Nanobody substitutions against a DUF2218 domain-containing protein

The target, a DUF2218 domain-containing protein from Gammaproteobacteria: MYQAKSKVKAERAAKYVDMLSHHFSRKVTVEKSEACSQVQFPMGLCHMSAVDGALVFRCEADSNDALQAVQSIIDRHIPLLKHIKDTKLDWTLETL

The starting nanobody: EVQLVESGGGLVQAGGSLRLSCVASGITISNNVMAWYRQPPGNERDWVATIVGGLIVYADSVKGRFTVSRDNAKNTLYLQMNSLEPEDTATYYCWDLNHNIWGQGTLVTVSS

Co-folded model of the target and the binder:
């Protein structure tokens, strides 16, 4: 199991979780609760949450290539988020 | 008008090869998250592969036999299918995740 996380400051973090959840739910299974969401991609999962004015992503997959694919999908959807559209996410591998 | 059009399907003997094409019009797919799916007769659509940036990830059932590539100049996504088996029989669809657009599909039949 491979995991990576990224945290970015966003005043509208909760709204952005909703926007991304809605976007992805058109094609993949999305489980949404309050300010948290789990997006189930074919190659892995992405947990999205809003915590203290920050947007937090946690990706997980069974291989490094699959993990990187999930990260890249998230990276390519940041431009949908108006006030952080130019942000390049910084990903940190989690210790297993 | 935005369209994805698959082609290259047909009848092929087990062990054979086919190359599928997905031509996009009305959008540029070069930086999009693109995928191949297939729907076996009487079953749900199954994921085959996804290309995102320089990465390609395959379903376990096709790994080593199928190869995805993208020709940006032709705005076309390809699926090279080798060592075909009867269980690969399905209608194959390409999908643009960014625009949520499916093609019409191309039928692949693999005889034993």

Numbering is sequential along each chain, not by an antibody scheme. The site takes in helical residues of the target, including K27 and a stretch from D65 to H77, along with loop residues P42 and M43. The nanobody initially meets it with all three CDRs and the framework residues W47 and W102. All structures here are computed, and each outcome reflects how a prediction rates the interface, not a measurement. Each candidate is compared with its parent, the best design so far.

The first candidate combines T to S at position 50 with N to L at position 100, and is a far poorer predicted binder. In the parent, CDR2's T50 rests on target M43 and CDR3's N100 on target K27. The candidate cannot be placed reliably, so neither substitution can be singled out, and both are dropped.

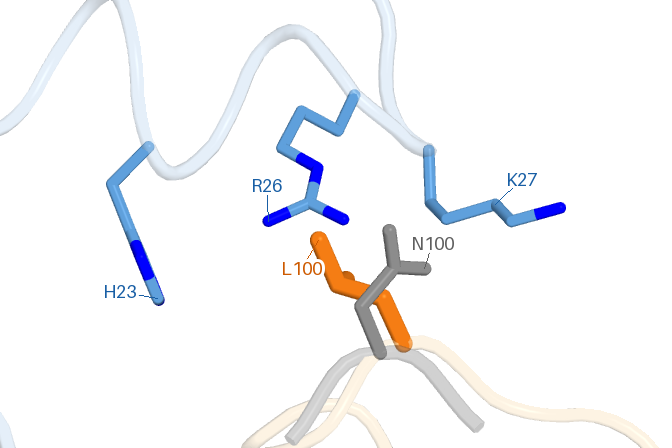
N to L at position 100 near target H23, R26 and K27, with the old side chain gray, the new one orange and target residues blue. In every panel, a dashed line is a polar contact in that particular model; only those that persist from model to model count as bonds in the text.

With T to W at position 50, predicted binding is essentially unchanged. The indole reaches beyond M43 to target V28, F41, P42 and I73, a largely hydrophobic patch. However, the binder's W47, V52 and V57 lose contact with target M43, A69 and A66 respectively, which may cancel the gain. The parent stays.

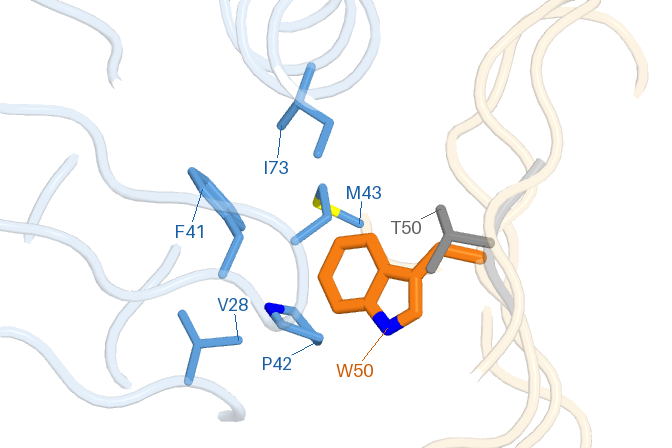
T to W at position 50, with target V28, F41, P42, M43 and I73.

Substituting V to E at position 52, in CDR2, is predicted to diminish binding. The valine lies against target A69, S72 and I73. Glutamate hydrogen-bonds to S72 and forms a salt bridge with R76, while binder N98 gains a backbone hydrogen bond to target K27. These bonds apparently do not repay the lost nonpolar contact with A69 and I73, and valine is kept.

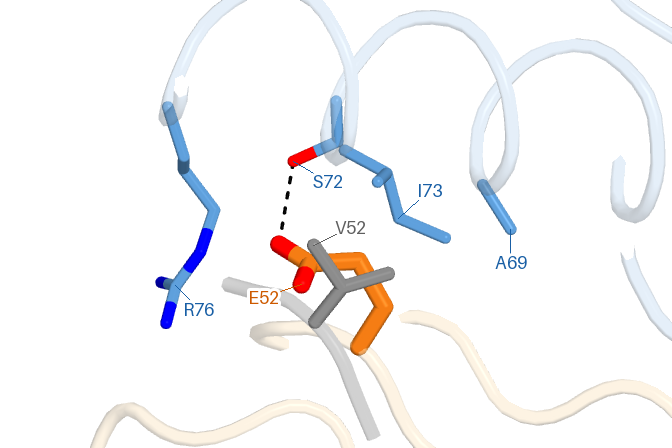
V to E at position 52, with target A69, S72, I73 and R76.

V to I at position 33, in CDR1, gives a much better predicted binder. Valine touches target I73, and isoleucine keeps that contact while extending to R76. The extra methylene probably fills space beside the helix. This candidate becomes the parent.

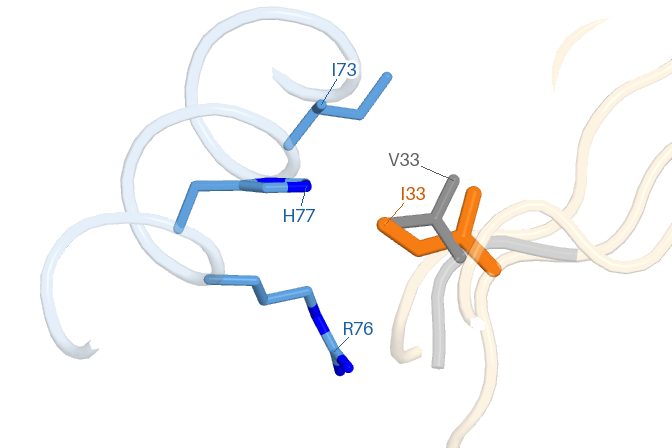
V to I at position 33, with target I73, R76 and H77.

The same substitution in CDR2, V to I at position 52, sharply reduces predicted binding. The parent's valine sits against target A69 and S72, and the variant has no dependable pose. There may be little spare room here. Valine stays.

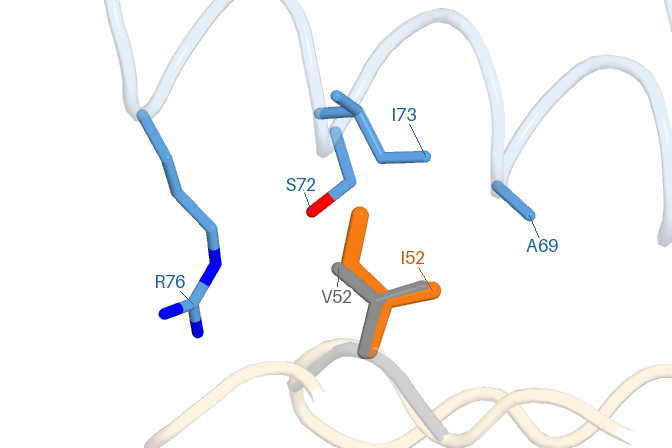
V to I at position 52, laid onto the parent's pose, with target A69, S72, I73 and R76.

Pairing T to W at position 50 with N to D at position 98 improves predicted binding. W50 again spreads from target M43 across V28, F41, P42 and I73, and this time binder V57 gains contact with M43. In CDR3, N98 only grazed target K27, whereas D98 lies against R76 and forms a salt bridge. Neither substitution is tested alone on this parent, so they share the credit, and both carry forward.

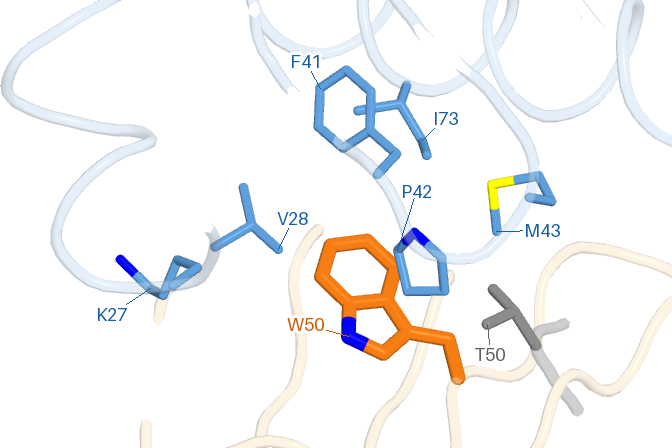
T to W at position 50, with target K27, V28, F41, P42, M43 and I73.

D to S at position 98 is predicted to diminish binding greatly. The short, neutral serine loses the salt bridge and scarcely reaches target R76. This suggests that the aspartate matters in this parent, and it is retained.

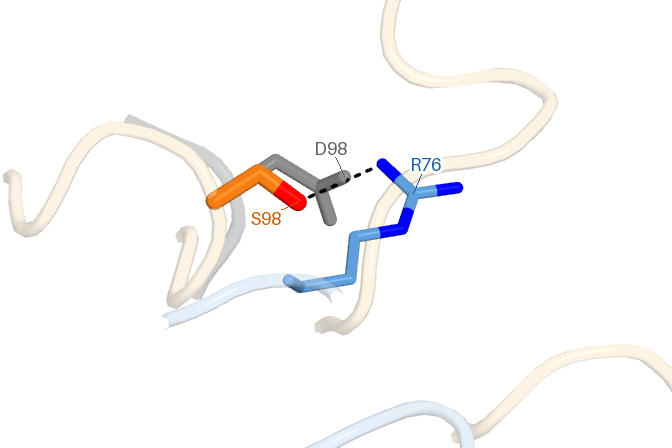
D to S at position 98, with target R76.

Next come L to R at position 55 and L to Q at position 97, which yield a much poorer predicted binder. In CDR2, L55 touched target M43, while R55 forms a salt bridge with D65, hydrogen-bonds to Q68 and lies along Q68 and A69. In CDR3, L97 covered target I73, R76 and H77, while Q97 turns to K27, adding a backbone hydrogen bond. Lost hydrophobic contact could explain the result, but the two effects cannot be separated. Both leucines stay.

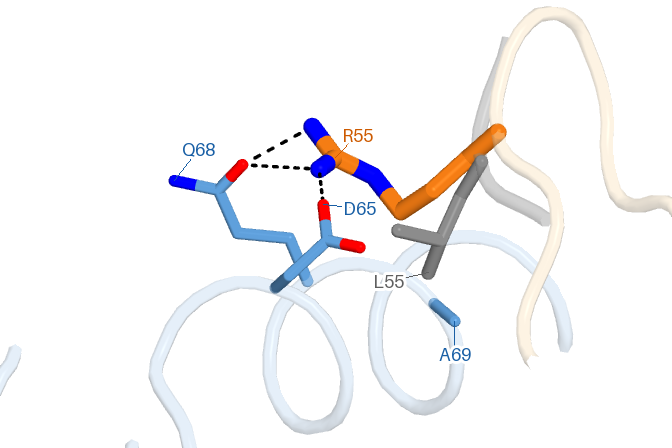
L to R at position 55, with the parent laid onto the new pose and target D65, Q68 and A69.

Predicted binding is reduced by N to K at position 31 together with I to V at position 33. CDR1's backbone hydrogen bond from position 31 to target R76 survives, but V33 loses I73 and only brushes R76. That fits the earlier preference for isoleucine, though a lysine near R76 may also cost something. Neither is adopted.

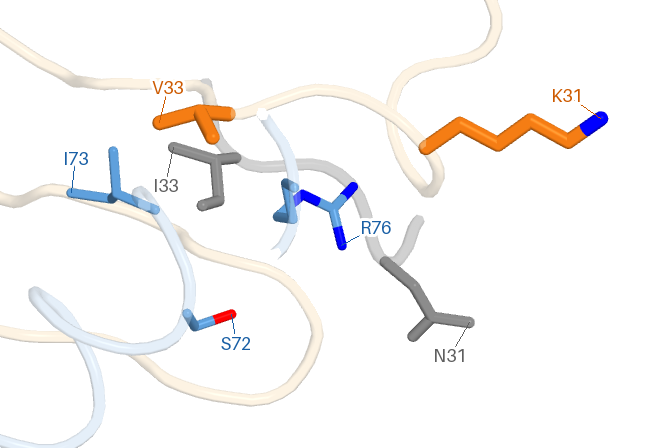
I to V at position 33 and N to K at position 31, with target S72, I73 and R76.

H to G at position 99, in CDR3, is predicted to boost binding. Neither residue makes persistent contact with the target, so direct contacts do not explain this. Glycine may let the loop settle differently: in this model L97 lies against target K27, and D98 no longer bridges to R76. This is the new parent.

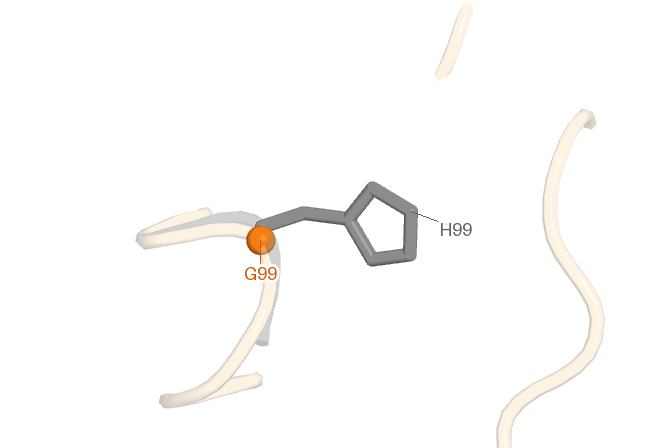
H to G at position 99, with the parent laid onto the new pose and no target residue close enough to draw.

L to H at position 55 leaves predicted binding about where it was. Leucine now rests on target Q68 and A69, and histidine does the same, apparently covering that surface equally well. The parent keeps leucine.

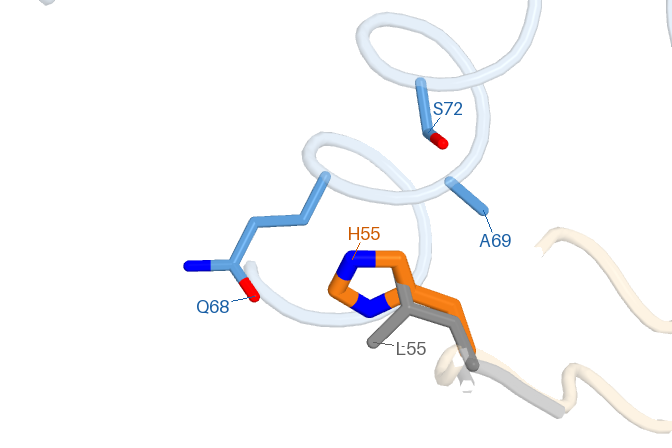
L to H at position 55, with target Q68, A69 and S72.

With V to A at position 52, the candidate is a far poorer predicted binder. Valine sits against target S72 and I73, but alanine only skims these and A69, and binder L55 loses A69 too. Binder D98 regains its salt bridge with target R76, which seems not to make up for the looser fit. Valine remains.

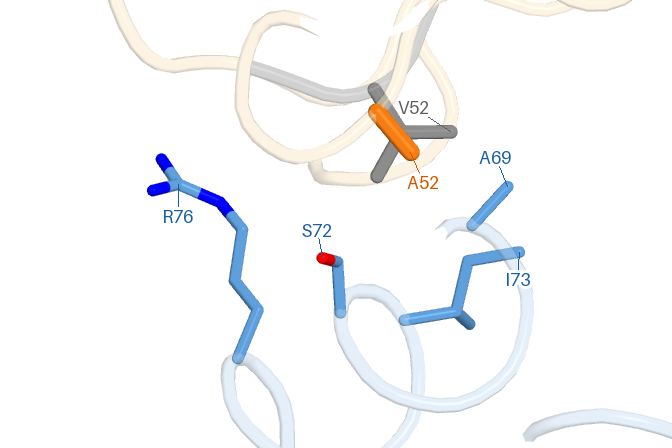
V to A at position 52, with target A69, S72, I73 and R76.

L to E at position 55 reduces predicted binding. Glutamate keeps target Q68 but loses A69, and brings its carboxylate close to that of D65. Repulsion is a likely contributor, and the substitution is dropped.

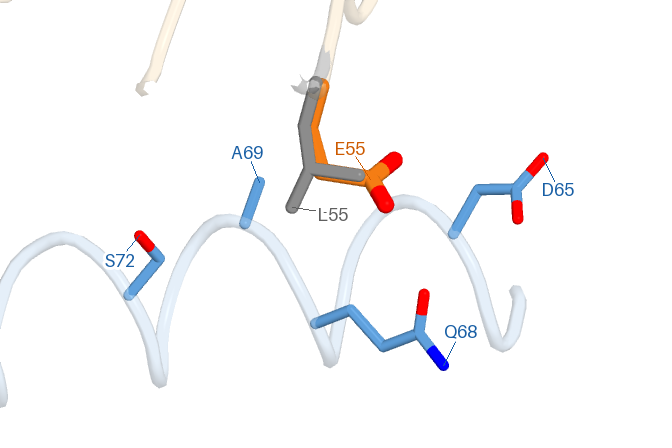
L to E at position 55, with target D65, Q68, A69 and S72.

Combining N to Y at position 32 with D to E at position 98 makes a poorer predicted binder. CDR1's position 32 only grazes target R76 with either side chain. E98 makes a backbone hydrogen bond to target K27, which D98 merely brushed. These contacts do not explain the decline, and the parent stands.

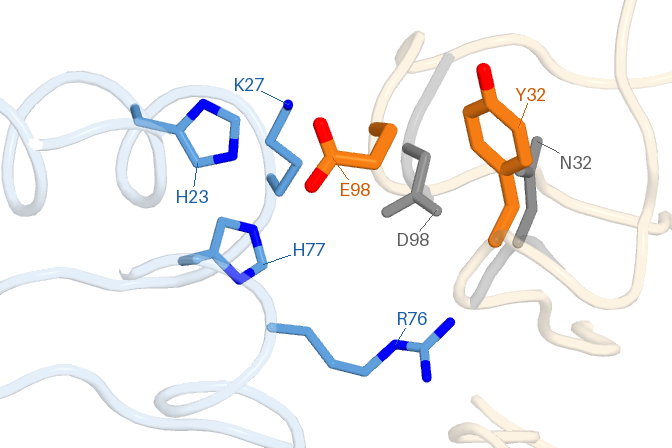
D to E at position 98 and N to Y at position 32, with target H23, K27, R76 and H77.

I to V at position 33 with D to N at position 98 is predicted to diminish binding substantially. V33 still meets target I73 and R76, while N98 only skirts H23, R76 and H77. Binder L97 and N100 both leave target K27, and framework R45 comes close to that like-charged lysine. New contacts, from binder L97 to target H77 and a backbone hydrogen bond from binder S30 to target R76, seem not to compensate. Either substitution could be responsible, and neither is kept.

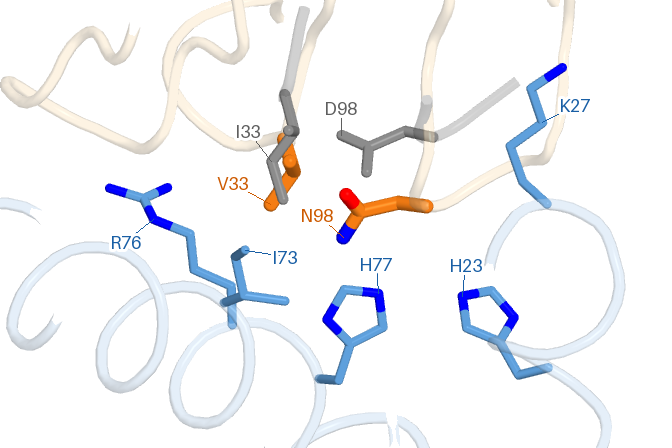
I to V at position 33 and D to N at position 98, with target H23, K27, I73, R76 and H77.

For V to W at position 52, predicted binding is greatly reduced. The variant cannot be positioned with confidence, plausibly because an indole is too bulky for valine's place against target S72 and I73. The parent is unchanged.

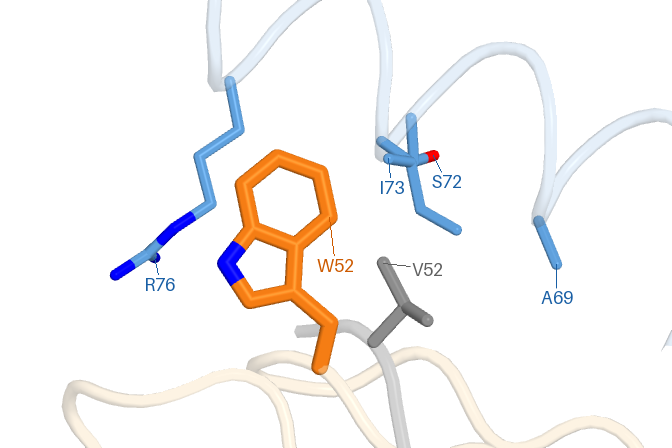
V to W at position 52, with target A69, S72, I73 and R76.

The best design carries I33, W50, D98 and G99. It is a far better predicted binder than the start, with a confidently modelled interface.

Its sequence: EVQLVESGGGLVQAGGSLRLSCVASGITISNNIMAWYRQPPGNERDWVAWIVGGLIVYADSVKGRFTVSRDNAKNTLYLQMNSLEPEDTATYYCWDLDGNIWGQGTLVTVSS

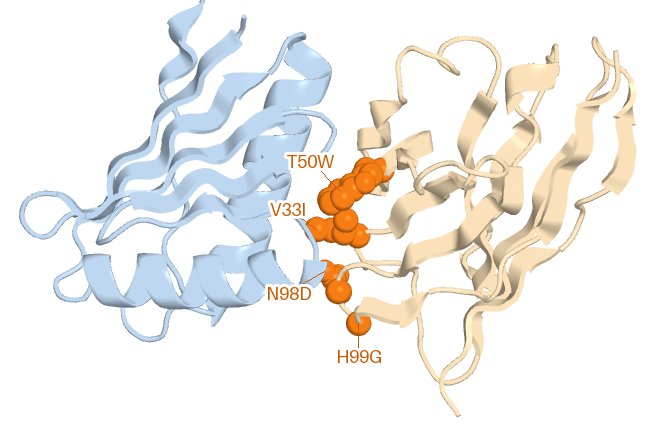
The final complex, with the target pale blue, the binder pale orange and side chains that differ from the start as orange spheres.

For this target, the predictions favor closely fitted nonpolar side chains along the helix bearing S72, I73 and R76. Binder position 33 prefers isoleucine to valine, and position 52 wants valine, with smaller, larger and acidic replacements all faring worse. W50 covers the target's V28, F41, P42, M43 and I73 patch, flanked by binder W47 and V57, though it brings no gain alone in the starting design. Position 55 accepts leucine or histidine against target Q68 and A69, but an acid there, near D65, is best avoided.

The binder's N31 holds a backbone hydrogen bond to target R76, while its W95, L97 and N100 gather around target K27. In that CDR3 loop, the predictions favor glycine at 99 and aspartate at 98, near the basic K27 and R76, although the salt bridge comes and goes. They do not favor trading snug hydrophobic contact for extra hydrogen bonds or salt bridges.